The target was a DUF3293 domain-containing protein from Vibrio.

Target sequence: MNINSTLWRHYRDVYFFINRELNLSQFAIITAWNPYSIKVSKEQNEKKNNALEQKFNDFNYCKLLVGDLKRTWLEESFAVEMPQNLAIELGKMVNQNAIYYVKNNQLYLISCLENNGSEMIGTLSQKIVIQKN

Starting minibinder sequence: DDDDELIEELASILKNPSDEEILKAVKNVLAKIYARGRPGRAIEAMAEGLSEEQLERFARLAQENPELAEVLLNIRGH

Backbone model:
């Protein structure tokens, strides 16, 4: 099954909200929130992300928000230094349609569905929004 | 409350294996939920009440039907 173009376009229009510079080299951006883009309660989202975070014990990672520029949606997410194939497996395990992967400042959108199609959707630098408070 | 009845209807639709008219039935229920002005809470309750298999079936419908995907994305933001 392929991700339909409506969902893919939505995932391509993404921004990452951080409060300090990420100190990671090759990493995935992944969440367990809203499986298959279906909204679930905050309590369930927190439970799912807590379980996902336990998979990161041996990896460098940090927390961030993922959303659109106008913040009409936001998901608590992780940036985690791990191999791309392992990140895809985790995305499938937590019922996500897609994940992001970053290497050499290049930002990839990667399907977690059977064909694992990918697209370079820009640079991470172009998609970062720094939040200071 | 009335949202509970609609959520139960959606869960029933997603529970049955028949594929005839399922998209139309799902769209009709979602439209009623959306018109009530609190679709985010209703979809959250639906997601909590669905089995893993039902949730996967719903997700598969969204992959096959861009109009349904658009509704889900709009609800996610509200």
């Amino acid at each position: 099954m392929n991700i339909n173009s409506t969902l893919w376009r939505h995932y391509r229009d993404v921004y990452f909200f951080i409060n300090r510079e990420l100190n990671l080299s090759q990493f995935a951006i992944i969440t367990a929130w809203n499986p298959y883009s279906i909204k679930v309660s905050k309590e369930q989202n927190e439970k799912k992300n807590n379980a996902l975070e336990q998979k990161f014990n041996d990896f460098n990672y940090c927390k961030l928000l993922v959303g659109d520029l106008k913040r009409t949606w936001l998901e608590e997410s992780f940036a985690v230094e791990m191999p791309q194939n392992l990140a895809i497996e985790l995305g499938k395990m937590v019922n996500q349609n897609a994940i992001y992967y970053v290497k050499n400042n290049q930002l990839y959108l990667i399907s977690c569905l059977e064909n694992n199609g990918s697209e370079m959707i820009g640079t991470l630098s172009q998609k970062i929004v720094i939040q200071k408070n | 409350d009335d949202d509970d009845e609609l959520i139960e209807e959606l869960a029933s639709i997603l529970k049955n294996p028949s594929d005839e008219e399922i998209l139309k039935a799902v769209k009709n229920v979602l439209a009623k939920i959306y018109a009530r002005g609190r679709p985010g809470r209703a979809i959250e309750a639906m997601a909590e009440g669905l089995s893993e298999e039902q949730l996967e079936r719903f997700a598969r419908l969204a992959q096959e039907n861009p109009e349904l995907a658009e509704v889900l994305l709009n609800i996610r933001g509200h």

Every structure and binding outcome described here was predicted by computation rather than measured.

## Variant 1

Pro66→Asp + Arg76→Asn + Gly77→Lys ranked worse than the starting design. The binder's Arg76 had hydrogen-bonded to target His10 and Ser37 and formed a salt bridge with target Glu75. Shorter, neutral asparagine probably could not replace it, but the variant had no reliable pose in which to check that.

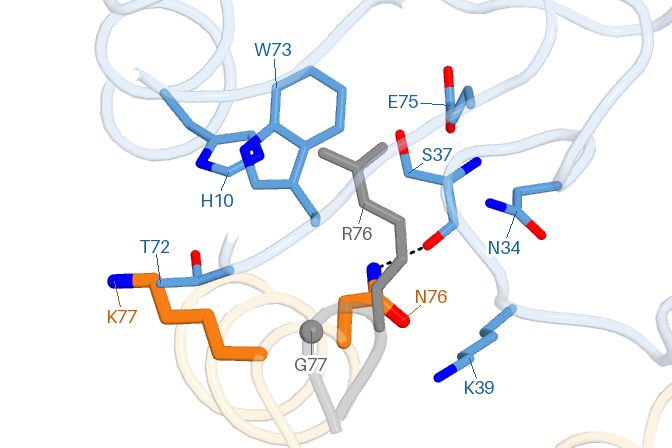
Arg76→Asn + Gly77→Lys, with old side chains gray, new ones orange, and target residues, including His10, Ser37 and Glu75, blue. Dashes in these pictures mark polar contacts in a single prediction; the text follows the consensus of the predictions, so the two can differ.

## Variant 2

Ala62→Leu + Gly77→Lys was predicted to boost binding and became the best design so far. Leu62 kept a backbone hydrogen bond to target Asn4 and also reached target Ile38, a natural hydrophobic partner. Lys77 lay against target Thr72, which glycine had only grazed. Either longer side chain could have helped.

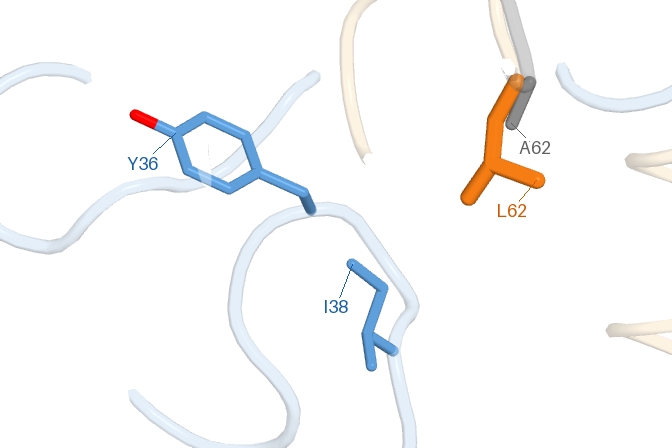
Ala62→Leu beside target Tyr36 and Ile38.

## Variant 3

With Glu48→Gly + Leu55→Glu, predicted affinity was far lower. Glu48 had hydrogen-bonded to target Ser41, and Leu55 had covered target Pro35 and Ile38. No dependable complex emerged, plausibly because glycine removed a polar contact while glutamate brought charge to a nonpolar patch.

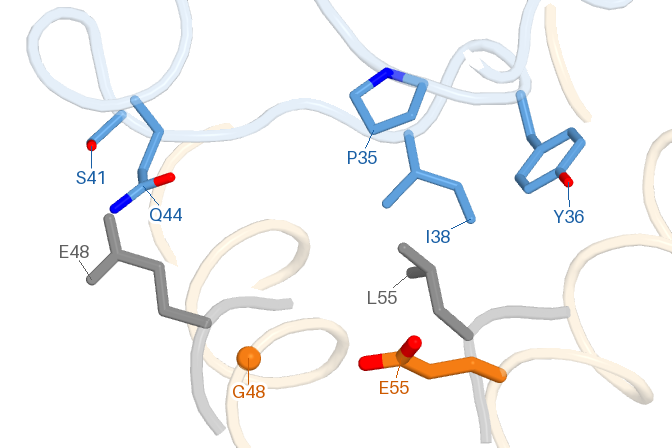
Glu48→Gly + Leu55→Glu overlaid on the earlier pose, near target Pro35, Ile38 and Ser41.

## Variant 4

Glu48→Asp + Arg76→Leu ranked better, and both mutations were kept. The shorter Asp48 hydrogen-bonded to both the backbone and side chain of target Ser41. Leu76 gave up arginine's salt bridge to target Glu75 and rested against target Asn34 and Lys39, so that bridge appeared dispensable.

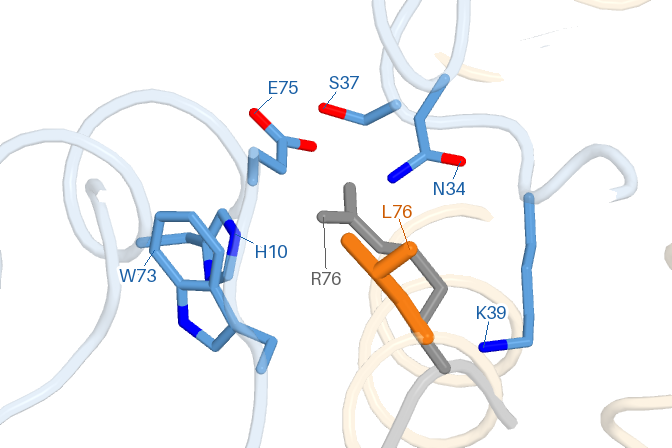
Arg76→Leu among target Asn34, Ser37, Lys39 and Glu75.

## Variant 5

Asp48→Ser + Gln63→Ile was predicted to diminish binding sharply, and the binder's placement became uncertain. Gln63 had hydrogen-bonded to the target's Asn97 and Asn4 backbone, which an isoleucine side chain cannot do. Serine may also have been a poor substitute for aspartate at target Ser41.

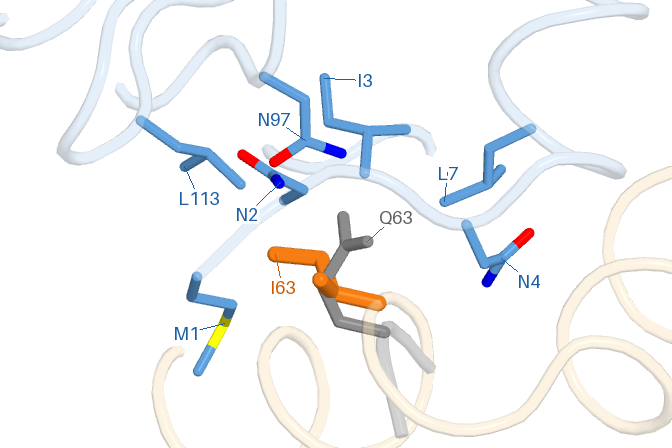
Gln63→Ile near target Asn4, Asn97 and Leu113.

## Variant 6

Phe58→Arg + Leu73→Arg ranked far worse, with no trustworthy pose. Phe58 had touched target Ile38, while Leu73 had sat against Thr6, Leu7 and His10 on a target helix. Burying long, charged side chains in place of these hydrophobic ones was probably costly.

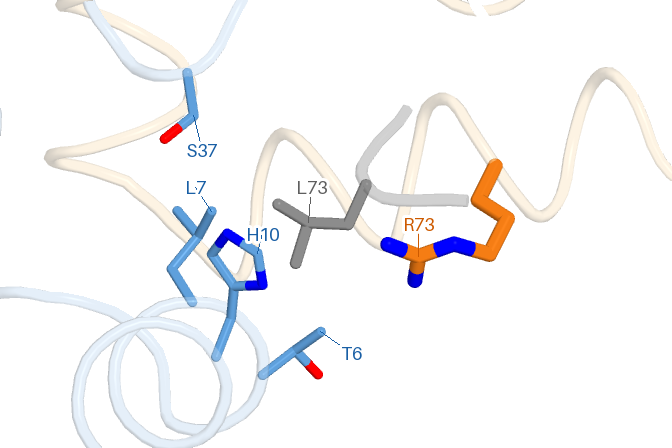
Leu73→Arg overlaid on the earlier pose, beside target Thr6, Leu7 and His10.

## Variant 7

Predicted affinity was higher with Tyr34→Leu + Ile43→Met + Leu73→Ile, and all three were carried forward. Ile73 retained leucine's contacts with target Thr6, Leu7 and His10. Met43 only brushed target Lys39, where isoleucine had packed, and binder position 34 had no consistent target contact before or after. These contacts did not explain the gain.

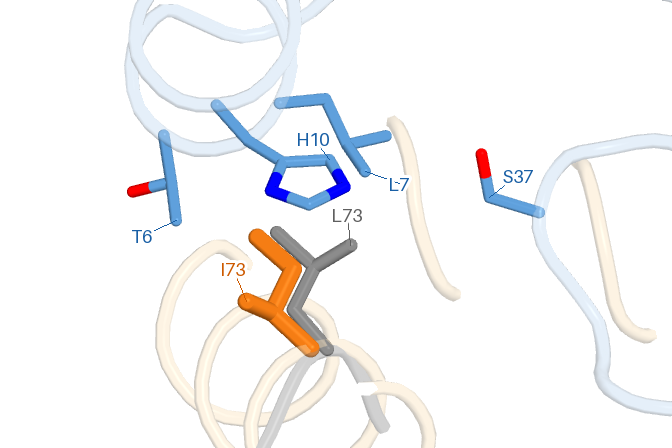
Leu73→Ile beside target Thr6, Leu7 and His10.

## Variant 8

Asp1→Ser + Ala47→Thr + Gln63→Asn was predicted to be harmful. The shorter Asn63 still bonded to target Asn4 but lost target Asn97 and Leu113. Thr47 gained a hydrogen bond to the target's Lys39 backbone, while binder position 1 stayed unengaged. Either lost reach at 63 or added bulk at 47 may have been responsible.

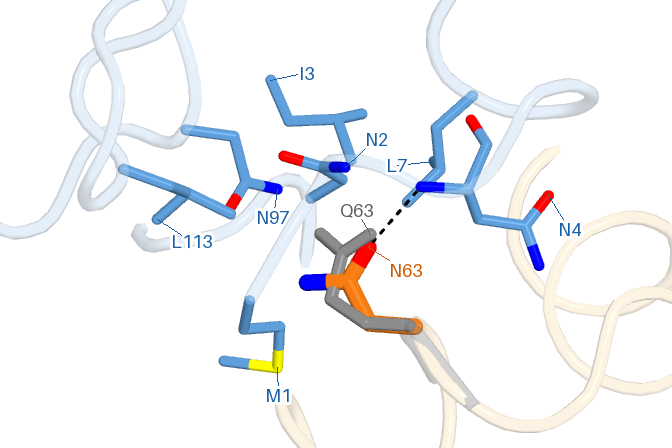
Gln63→Asn near target Asn4, Asn97 and Leu113.

## Variant 9

Gln63→Ser + Pro66→Thr + Leu76→Asn ranked far worse. Ser63 kept only its contact with target Met1, losing the hydrogen bonds to target Asn4 and Asn97. Asn76 traded leucine's packing for a bond to the target's Ser37 backbone, and Thr66 made only glancing contact. The losses at 63 and 76 seemed the likeliest causes.

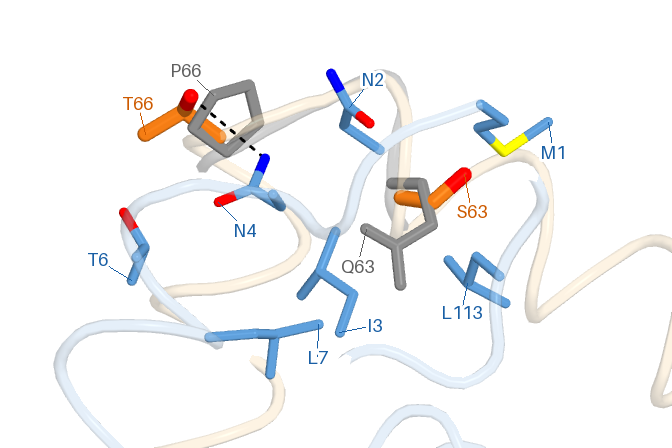
Gln63→Ser + Pro66→Thr near target Met1, Asn4 and Thr6.

## Variant 10

For Glu64→Val + Ala69→Lys, predicted affinity was much lower, and no clear binding mode remained. Glu64 had hardly met target Met1, but Ala69 had nestled against target Thr6 and Leu7. A space suited to a methyl group probably could not hold lysine.

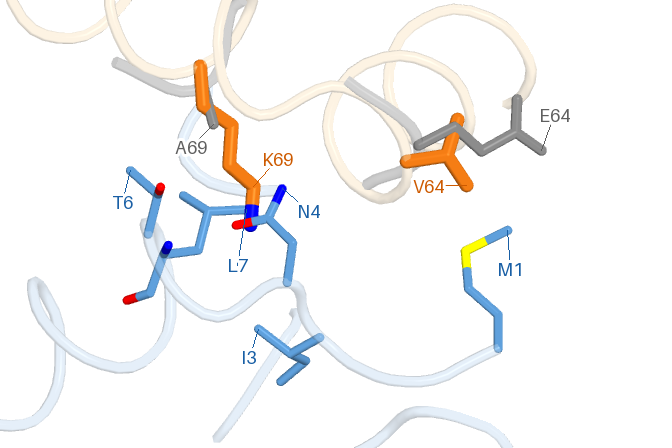
Glu64→Val + Ala69→Lys overlaid on the earlier pose, near target Met1, Thr6 and Leu7.

## Variant 11

Glu44→Gln + Phe58→Trp was predicted to be very harmful. Neutral Gln44 still lay along target Lys39, Val40 and Ser41 and gained a bond to the Val40 backbone, but lost the salt bridge to Lys39. Trp58 still met target Ile38. The missing charge, the larger ring or both may have mattered.

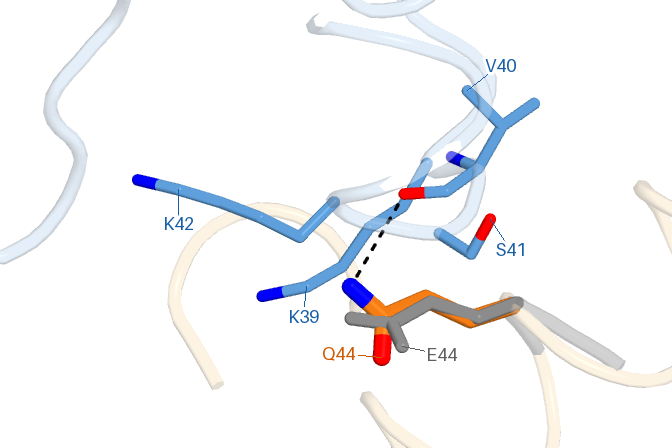
Glu44→Gln beside target Lys39, Val40 and Ser41.

## Variant 12

Leu62→Val + Pro66→Ser ranked better and became the best design so far. Ser66 hydrogen-bonded to target Asn4, which proline had only skimmed. The smaller Val62 gave up leucine's contact with target Ile38 and its backbone bond to Asn4, while binder Ile75 gained packing against target Lys39. The new contacts may have outweighed those losses.

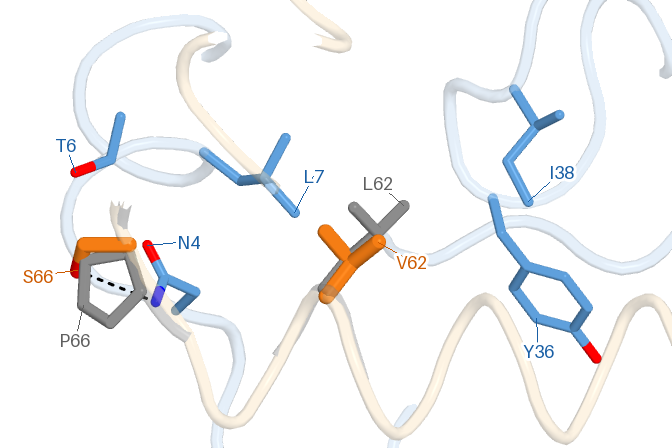
Leu62→Val + Pro66→Ser near target Asn4, Leu7 and Ile38.

## Variant 13

Ala47→Thr + Leu72→Met was predicted to diminish binding. Met72 preserved the contact with target Ile38, and Thr47 again bonded to the target's Lys39 backbone. However, binder Asp48 lost its packing and backbone bond at target Ser41, suggesting that threonine might have unsettled its neighbour.

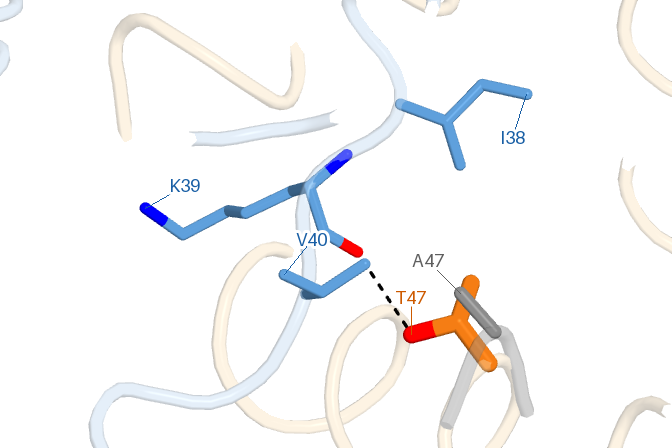
Ala47→Thr beside target Ile38, Lys39 and Val40.

## Variant 14

Glu44→Arg + Leu55→Ala + Glu70→Phe ranked far worse. Arg44 put a positive charge beside target Lys39, replacing a salt bridge with likely repulsion. Ala55 lost leucine's packing against target Pro35 and Ile38, probably a further cost. Phe70, like the glutamate before it, scarcely reached target Thr6.

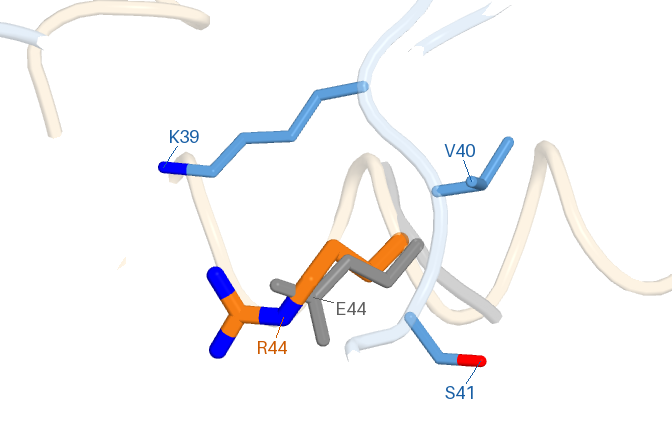
Glu44→Arg beside target Lys39, Val40 and Ser41.

## Variant 15

Gln63→Asn + Glu64→Ala was predicted to be harmless, ranking about the same, and was not adopted. This time Asn63 held the hydrogen bonds to both target Asn4 and Asn97, while Ala64 remained peripheral. The shorter amide seemed tolerable when that network survived.

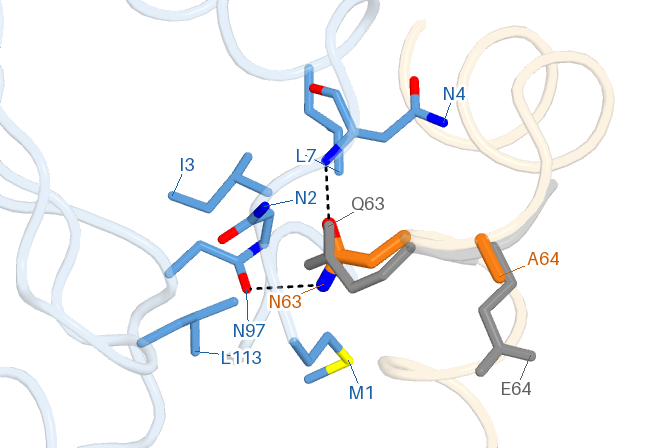
Gln63→Asn + Glu64→Ala near target Met1, Asn4 and Asn97.

## Variant 16

Predicted affinity was far lower with Glu44→Tyr + Glu56→Met + Ala69→Arg, which could not be placed reliably. The mutations removed the charge paired with target Lys39, altered a contact with target Tyr36, and again enlarged the residue facing target Thr6 and Leu7. Any of these could have contributed.

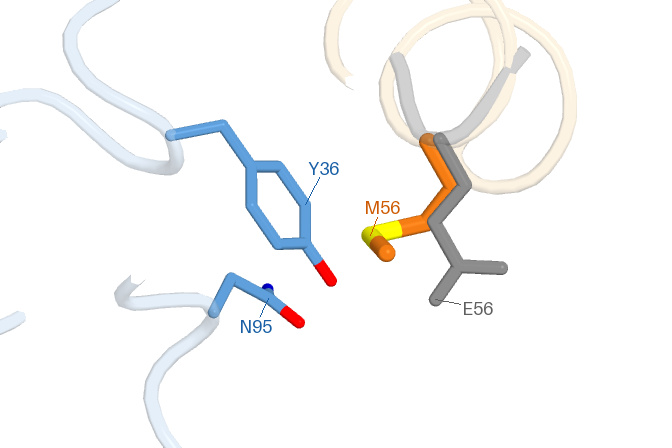
Glu56→Met overlaid on the earlier pose, near target Tyr36 and Asn95.

## Variant 17

Glu44→Asp + Ala47→Ser ranked worse. Asp44 kept the salt bridge to target Lys39, and Ser47 added a hydrogen bond to that residue's backbone. The contacts offered no clear reason for the decline, although every variant with a hydroxyl at binder position 47 had lost ground.

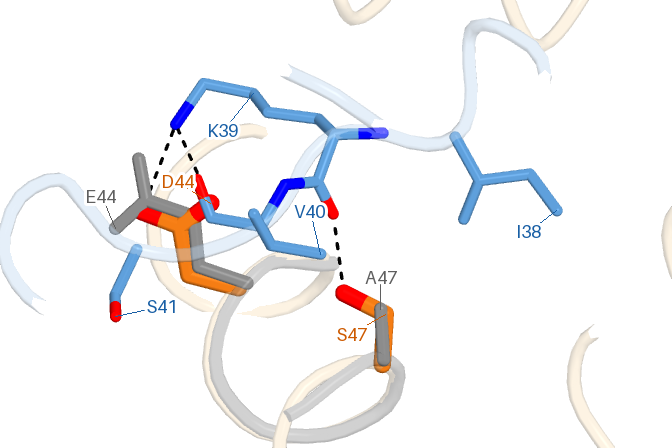
Glu44→Asp + Ala47→Ser beside target Ile38, Lys39, Val40 and Ser41.

## What the predictions favored

The best design overall was variant 12, which ranked far better than the start and had a confidently predicted interface. It carried Tyr34→Leu + Ile43→Met + Glu48→Asp + Ala62→Val + Pro66→Ser + Leu73→Ile + Arg76→Leu + Gly77→Lys.

Final sequence: DDDDELIEELASILKNPSDEEILKAVKNVLAKILARGRPGRAMEAMADGLSEEQLERFARLVQENSELAEVLINILKH

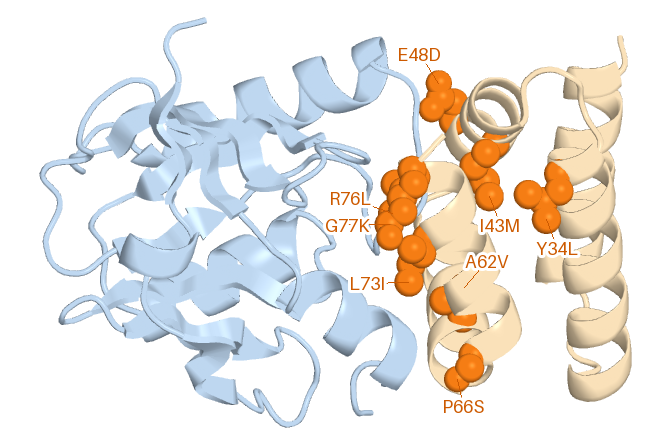
The final complex, with the target pale blue, the binder pale orange, and side chains that differ from the start as orange spheres.

Because mutations always came in groups, the preferences at single positions were inferences. Along the target loop from Asn34 to Ser41, the predictions favored hydrophobic binder residues: Leu55, Phe58 and Leu72 around target Ile38, and Leu76 against target Asn34 and Lys39. Beside these they favored two acids, Glu44 paired with target Lys39 and Asp48 bonded to target Ser41.

Near the target's N-terminus, they favored an amide at binder position 63 linking target Asn4 and Asn97, with Ser66 also bonding to Asn4. A small Ala69 and an aliphatic residue at 73 suited the target helix at Thr6 and Leu7.

The predictions disfavored variants that put charge at binder positions 55, 58 or 73, long basic residues at 69, or asparagine at 76, and those that removed the acid at 44 or 48 or the amide at 63. They also favored keeping alanine at 47, where an extra hydrogen bond never came with higher predicted affinity.